# Reshaping a nanobody interface against YcnE

The nanobody covered a surface of the putative monooxygenase YcnE made up of helices, strands and a short loop.

Target sequence: MIKIIAKNFVKKDKIEEVLKLSKELVEATVKEEGCISYEMYQDVKDNTILTMIETWENKETLTLHSQSEHFQRIVPTMSVFMEKPTEMNVYNKVL

Starting nanobody: QVQLVESGGGLVQPGRSLRLSCAASGYSISTYVMAWYRQAPGKQRELVASIFPGDFTSYADSVKGRFTISRDNGKNTVYLQMNSLKPEDTAVYYCNVLGSNYWGQGTQVTVSS

Predicted starting complex, target first:
Amino acid sequence: MIKIIAKNFVKKDKIEEVLKLSKELVEATVKEEGCISYEMYQDVKDNTILTMIETWENKETLTLHSQSEHFQRIVPTMSVFMEKPTEMNVYNKVL
Amino acid sequence: QVQLVESGGGLVQPGRSLRLSCAASGYSISTYVMAWYRQAPGKQRELVASIFPGDFTSYADSVKGRFTISRDNGKNTVYLQMNSLKPEDTAVYYCNVLGSNYWGQGTQVTVSS
Repeated sequence: MIKIIAKNFVKKDKIEEVLKLSKELVEATVKEEGCISYEMYQDVKDNTILTMIETWENKETLTLHSQSEHFQRIVPTMSVFMEKPTEMNVYNKVL
Repeated sequence: QVQLVESGGGLVQPGRSLRLSCAASGYSISTYVMAWYRQAPGKQRELVASIFPGDFTSYADSVKGRFTISRDNGKNTVYLQMNSLKPEDTAVYYCNVLGSNYWGQGTQVTVSS
């Protein structure tokens, strides 16, 4: 079981655009085999930080997600609205 | 601004090896998913390999067991070791921050006798 914290740094005037695209991404991703959870959170101190918190069964299901039509279409589209590339941390569950 | 520069391509005979390098600047690559794509003439760009933070890796089925992606965070560089090359591996190879519009210019790999 793999947990992902993917922190997105959104341009101040692009938050609504990113949320719209992220909604489409979430709706498609939660249907994938091996997606346990896939939810976006907004930082309480800085509303330009939108973090996707993801749980995947294993690295194989995460691989398939990264190759999916919705990922390959939507995620690069959102990147033009970002201040910098997504910062990602990957965790194994230990408790 | 992120910049990615690929190198190490060339003309090689089938069965030989090449090592591609992707030097990154502008940001540290340590927390990014880094990827290699390739594009053969007349075909769409395809994902070949990716490396996640924590160095777990993912490969297209067509290259599993032959290609190895790695990174050196100290040099801010990503590598693709390509063994047992086949004519089907002929393409321009691109380095990318996965899920972004940050691409290198590409390096040509040609596998032919």

On the target, the helical part ran from Lys59 to Val80, the loop included Pro85, and the strands supplied Met88 and Val90. Numbering is sequential along each chain and follows no antibody scheme.

All structures and outcomes here came from computation, not experiment. Each candidate was made by changing the incumbent, the best nanobody so far, and was then compared with it.

## 1. Position 52

The first candidate changed phenylalanine 52 to glutamine in CDR2, where the ring had rested against the target's Leu62 and Met88. It ranked far worse than the starting design and was dropped. No reliable binding pose emerged, probably because a polar amide was a poor substitute for a ring on this hydrophobic patch.

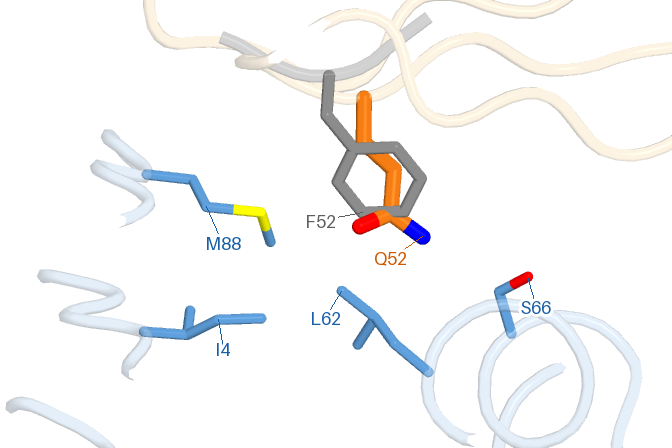
Phenylalanine 52 (gray) to glutamine (orange), with target Ile4, Leu62, Ser66 and Met88 in blue. Only one of the repeated predictions is pictured each time, with dashes for its possible hydrogen bonds; the discussion ignores those that don't recur across predictions.

## 2. Positions 31 and 102

This candidate paired threonine 31 to isoleucine in CDR1 with tyrosine 102 to arginine in CDR3. Thr31 had shared a backbone hydrogen bond with target Met88, and Tyr102 had leaned on target Pro85. The ranking hardly moved, so the incumbent stayed. Ile31 kept the bond, which needed no particular side chain, and reached target Glu87, while Arg102 found no lasting partner.

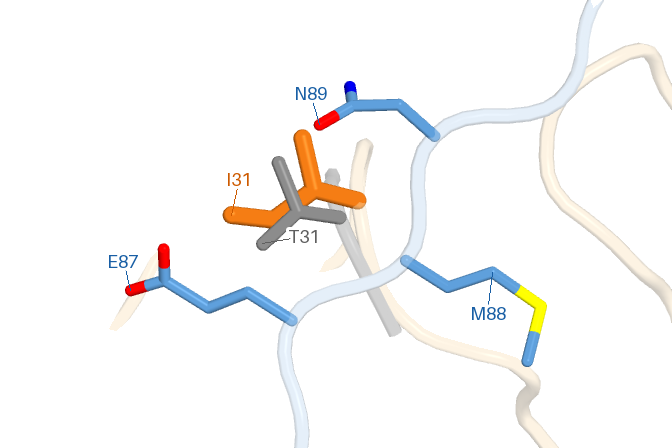
Threonine 31 to isoleucine, beside target Glu87, Met88 and Asn89.

## 3. Positions 52 and 59

In CDR2, phenylalanine 52 to histidine came with tyrosine 59 to lysine. Phe52 had covered target Leu62 and Met88, whereas Tyr59 had only grazed target Gln67. The pair underperformed in silico and was set aside. Its placement was uncertain; histidine's more polar ring was a plausible cause, though neither change was tested alone.

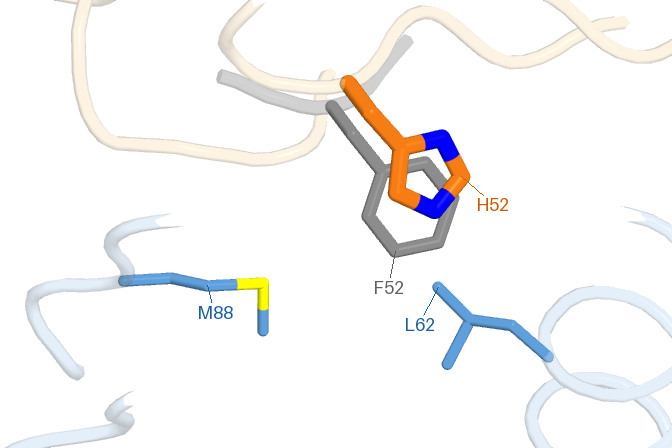
Phenylalanine 52 to histidine, near target Leu62 and Met88.

## 4. Positions 56 and 101

Next came phenylalanine 56 to leucine in CDR2 and asparagine 101 to glutamine in CDR3. Phe56 had contacted target Lys59, Leu62 and Val90, and Asn101 had hydrogen-bonded to target Ser79. The candidate ranked about level and was not adopted. Leu56 retained only target Lys59, and binder Tyr102 left target Pro85. Gln101 lay against target Pro76 and Val80 and hydrogen-bonded to the proline's backbone, perhaps offsetting those losses.

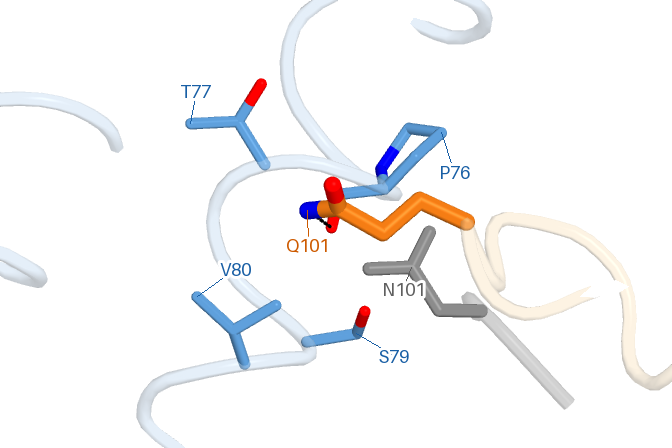
Asparagine 101 to glutamine, with target Pro76, Ser79 and Val80.

## 5. Positions 52, 58 and 102

Phenylalanine 52 to serine, serine 58 to aspartate and tyrosine 102 to alanine were combined. On the target, the first had touched Leu62 and Met88, the second Thr63 and the third Pro85. The combination was computed to be strongly unfavorable and was discarded. It had no dependable pose, plausibly because losing both rings removed much nonpolar surface.

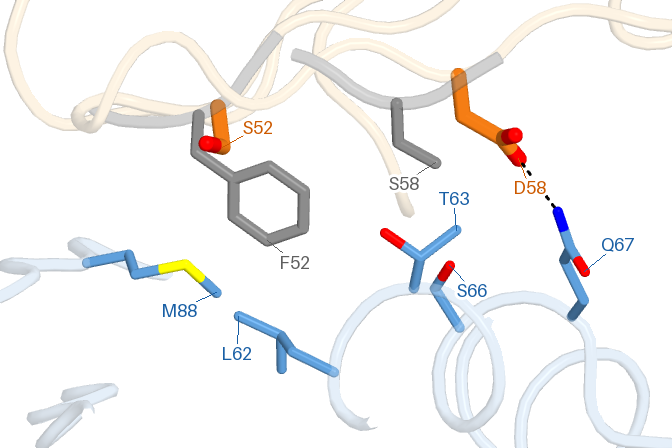
Serine 58 to aspartate and phenylalanine 52 to serine, near target Leu62, Thr63 and Met88.

## 6. Position 33

Changing valine 33 to methionine lengthened a CDR1 side chain that had sat against target Met88. The result was roughly neutral, leaving the starting design in place. Met33 reached target Phe71 instead. Binder Phe52 gained target Ser66 and binder Tyr102 gained target Lys84, but binder Asn101 lost a hydrogen bond to target Ser79, suggesting an even trade.

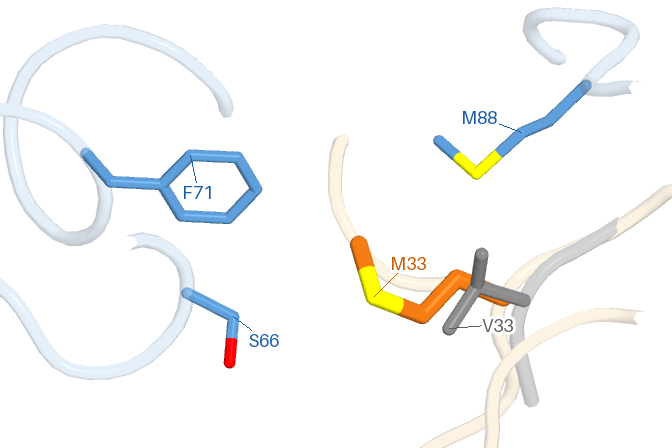
Valine 33 to methionine, among target Ser66, Phe71 and Met88.

## 7. Position 53

Proline 53 to threonine altered a CDR2 residue nestled against target Met88 and Val90. This candidate ranked worse, and proline was retained. Thr53 merely brushed target Met88, Asn89 and Val90. Proline's rigid ring may have supplied both a close fit and a suitable loop shape.

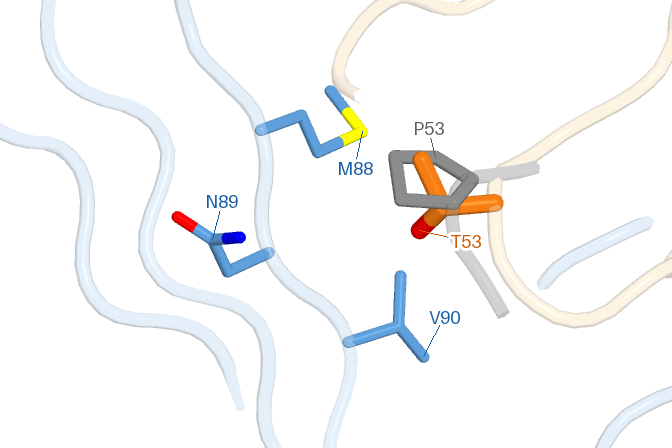
Proline 53 to threonine, beside target Met88, Asn89 and Val90.

## 8. Positions 33 and 101

Valine 33 to alanine accompanied asparagine 101 to leucine. The valine had touched target Met88, and the asparagine had hydrogen-bonded to target Ser79. Together they outperformed the starting design in silico, giving a new incumbent. Ala33 only skimmed target Met88, while Leu101 settled against target Pro76 and Val80. Covering those nonpolar residues may have been worth more than exposed hydrogen bonds, but the credit could not be divided between the changes.

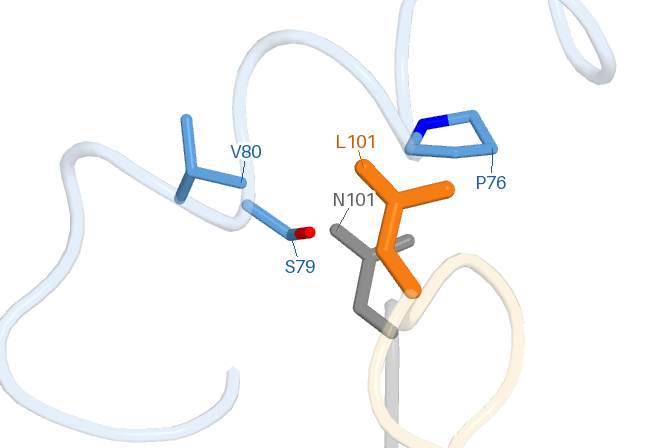
Asparagine 101 to leucine, with target Pro76, Ser79 and Val80.

## 9. Position 56

Phenylalanine 56 to threonine replaced the ring lying across target Lys59, Leu62 and Val90. The candidate ranked far worse and was rejected. It could not be placed with confidence. Since leucine had been tolerated in candidate 4, threonine was probably too short or too polar.

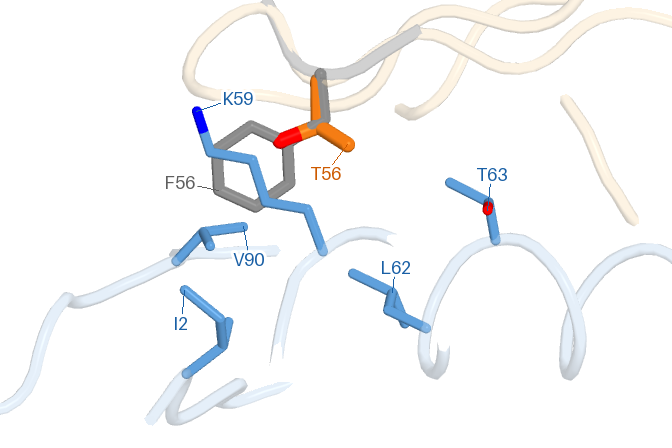
Phenylalanine 56 to threonine, overlaid on the earlier pose near target Lys59, Leu62 and Val90.

## 10. Positions 56 and 102

Phenylalanine 56 to glutamate was joined by tyrosine 102 to leucine. Phe56 had contacted target Lys59, Leu62 and Val90, while Tyr102 by then had no stable partner. The pair underperformed badly in silico, and the incumbent stood. No convincing pose was found; the cost of burying a charge against nonpolar side chains was one possible reason.

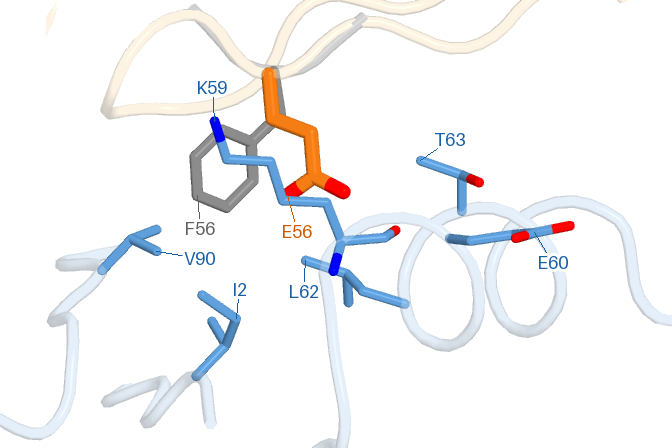
Phenylalanine 56 to glutamate, overlaid on the earlier pose near target Lys59, Glu60, Leu62 and Val90.

## 11. Position 27

Tyrosine 27 to alanine removed a CDR1 ring that had leaned on target Lys84. The change was computed to be favorable and was carried forward. Ala27 made no persistent contact, but binder Thr31 gained target Glu87, and framework Tyr37 regained a hydrogen bond to target Gln72. Removing bulk may have let the rest of the nanobody sit more comfortably.

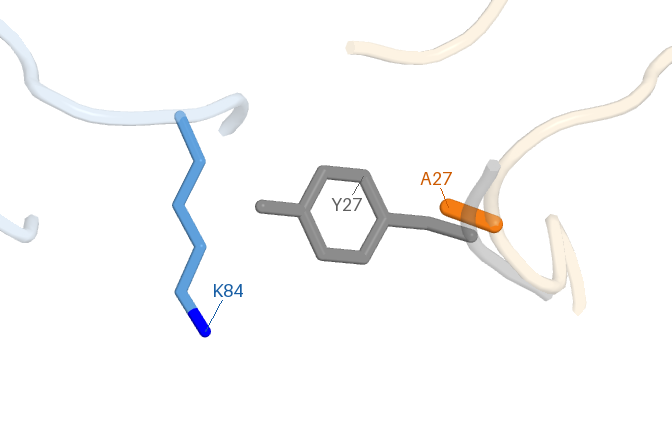
Tyrosine 27 to alanine, beside target Lys84.

## 12. Position 32

Also in CDR1, tyrosine 32 to proline replaced a ring resting on target Pro85 and Thr86. It ranked worse and was not kept. Pro32 held only target Pro85, which binder Val97 and Tyr102 both lost. New contacts from binder Ala27, Leu47 and Thr57 apparently did not compensate, and proline may have distorted the loop.

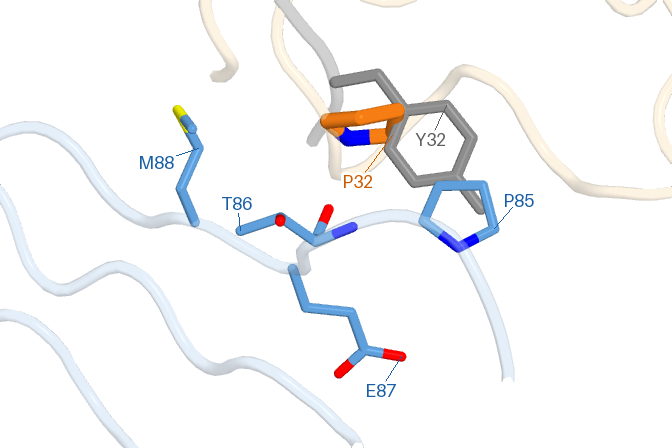
Tyrosine 32 to proline, along target Pro85, Thr86, Glu87 and Met88.

## 13. Positions 52, 56 and 100

This candidate combined phenylalanine 52 to serine, phenylalanine 56 to tryptophan and serine 100 to alanine. Phe52 had touched target Leu62, Ser66 and Met88; Phe56 had touched target Lys59, Leu62, Thr63 and Val90; Ser100 had grazed target Ser79. Ranking far worse, it was abandoned. Its pose was unresolved, as in every earlier candidate lacking Phe52, although tryptophan's bulk could also have contributed.

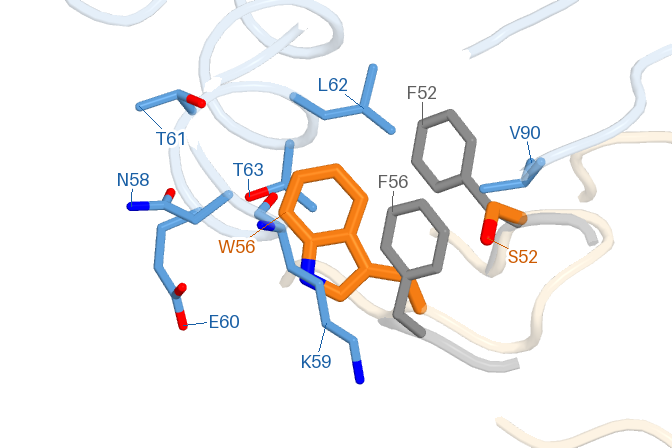
Phenylalanine 56 to tryptophan and phenylalanine 52 to serine, overlaid on the earlier pose near target Lys59, Leu62 and Val90.

## 14. Position 33

Alanine 33 to threonine enlarged a residue that had scarcely reached target Met88. This was computed to be highly unfavorable, so alanine stayed. The model offered no trustworthy pose. Valine and methionine had both been accommodated in earlier designs, making the hydroxyl a likelier problem than size alone.

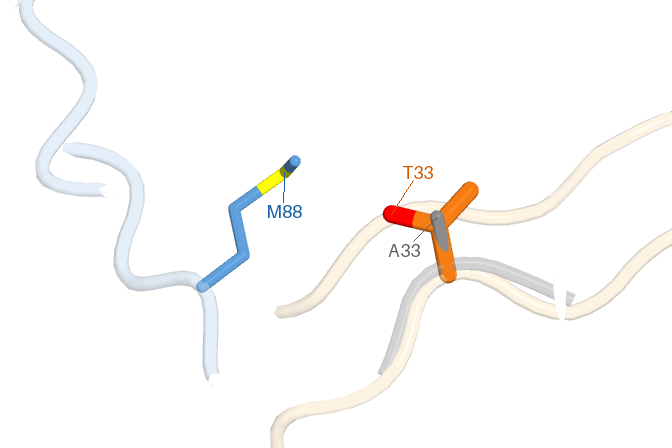
Alanine 33 to threonine, next to target Met88.

## 15. Position 98

In CDR3, leucine 98 to serine shortened a side chain pressed against target Phe71. The candidate underperformed by a wide margin in silico and was dropped. Ser98 had no sustained contact with the target, suggesting that the aromatic ring there needed a larger, nonpolar partner.

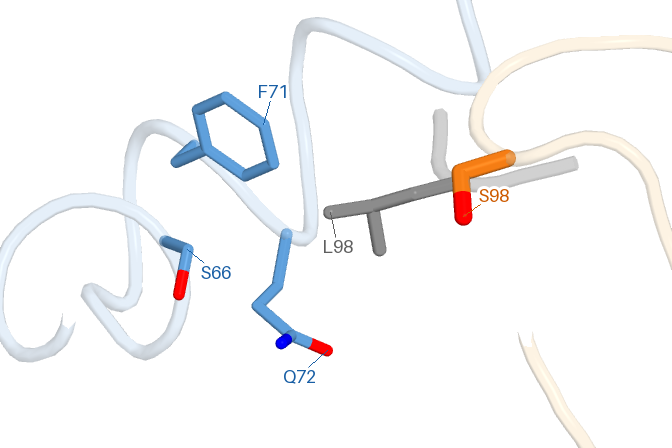
Leucine 98 to serine, near target Ser66, Phe71 and Gln72.

## 16. Positions 52, 56 and 58

CDR2 received phenylalanine 52 to tyrosine, phenylalanine 56 to leucine and serine 58 to threonine. Phe52 had met target Leu62, Ser66 and Met88, and Phe56 had met target Lys59, Leu62, Thr63 and Val90. Ser58 had touched target Thr63 and hydrogen-bonded to target Gln67. The candidate ranked better and became the incumbent.

Tyr52 spread across target Ile4, Leu62, Met88 and Val90 and hydrogen-bonded to target Ser66. Leu56 touched target Ile2 and Lys59, and Thr58 kept target Thr63, while the bonds to target Gln67 and Gln72 disappeared. The smaller leucine may have made room for tyrosine, but no change was isolated.

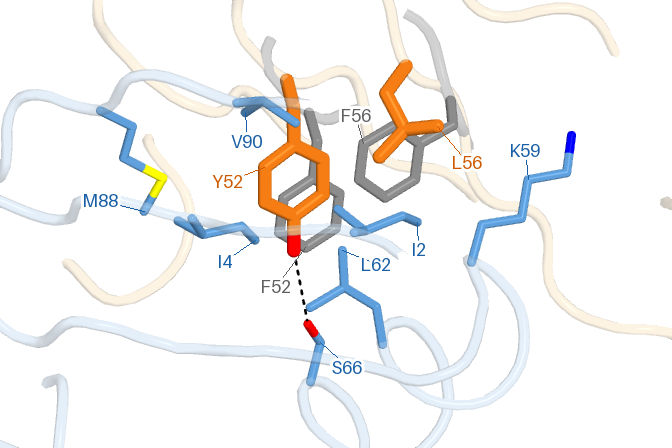
Phenylalanine 52 to tyrosine and phenylalanine 56 to leucine, with target Ile2, Ile4, Leu62, Ser66 and Met88.

## 17. Position 100

Serine 100 to glycine removed a CDR3 side chain at a position in faint contact with target Ser79. This candidate outperformed the incumbent in silico and replaced it. Gly100 just brushed target Pro76, and binder Thr57 gained a backbone hydrogen bond to target Lys59. Binder Tyr52 lost its bond to target Ser66, and binder Tyr102 left target Pro85. These contacts did not clearly explain the gain; glycine may have eased backbone strain.

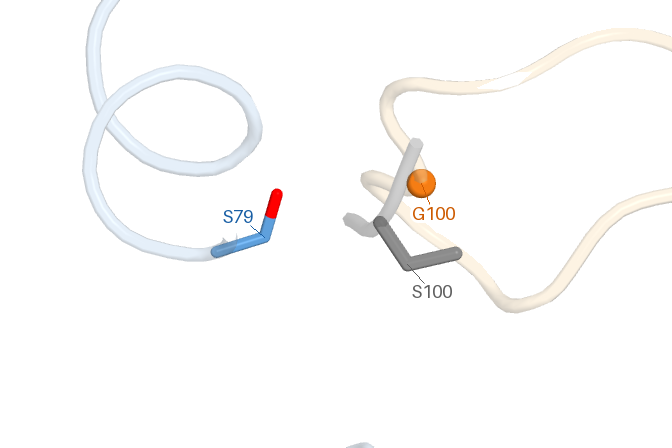
Serine 100 to glycine, beside target Ser79.

## 18. Positions 32 and 56

Tyrosine 32 to arginine was paired with leucine 56 to arginine. Tyr32 had lain on target Pro85 and Glu87, and Leu56 on target Ile2, Lys59 and Val90. The pair ranked far worse and was not adopted. With no secure pose to inspect, lost nonpolar packing and repulsion from target Lys59 remained only plausible explanations.

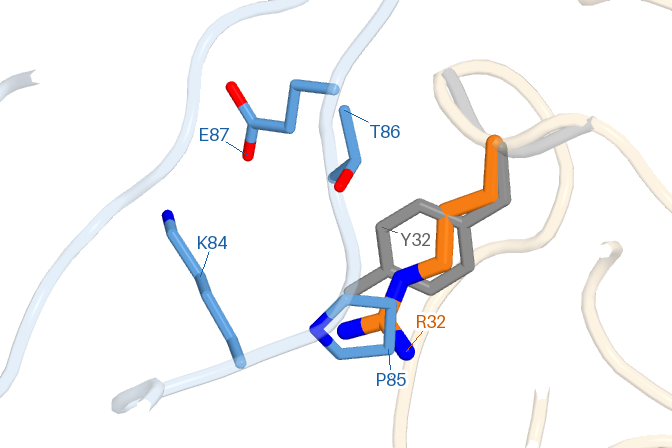
Tyrosine 32 to arginine, overlaid on the earlier pose near target Lys84, Pro85, Thr86 and Glu87.

## The resulting design and what the predictions favored

Candidate 17 was the best overall and ranked far better than the start, with a confidently predicted interface. It differed from the starting nanobody by carrying Ala27, Ala33, Tyr52, Leu56, Thr58, Gly100 and Leu101.

Final nanobody: QVQLVESGGGLVQPGRSLRLSCAASGASISTYAMAWYRQAPGKQRELVASIYPGDLTTYADSVKGRFTISRDNGKNTVYLQMNSLKPEDTAVYYCNVLGGLYWGQGTQVTVSS

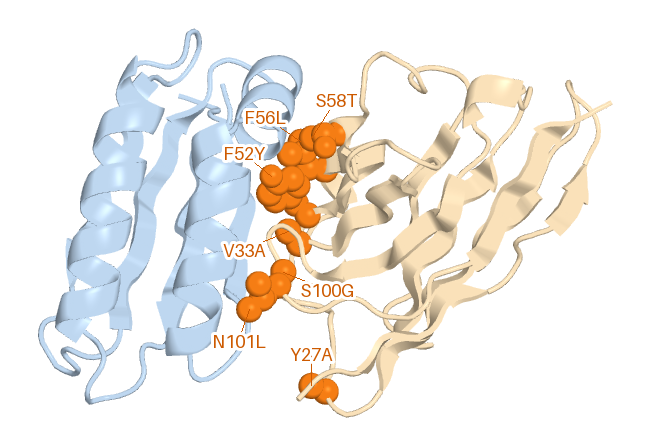
The final complex, with the target pale blue, the binder pale orange and side chains differing from the start as orange spheres.

The predictions favored a largely nonpolar center. The binder's Tyr52, Pro53 and Leu56 together covered target Ile2, Ile4, Leu62, Met88 and Val90. The preferred side chains were phenylalanine or tyrosine at 52, proline at 53, and phenylalanine or leucine at 56, with a nonpolar residue at 33.

Around that center, the predictions favored binder Leu98 against target Phe71 and binder Tyr32 against target Pro85. Binder Leu101 covered target Pro76, though its benefit was never isolated. Modelled polar links completed the interface: backbone hydrogen bonds from binder Thr31 to target Met88 and from binder Thr57 to target Lys59, and a salt bridge from binder Lys64 to target Glu60. Small residues were preferred at binder positions 27 and 100, despite making little contact.

The choices to avoid, as computed, were glutamine at binder position 52, threonine at 33, 53 or 56, serine at 98 and proline at 32. Serine or histidine at 52 and charges at 32 or 56 also fared poorly, though only in combination with other changes.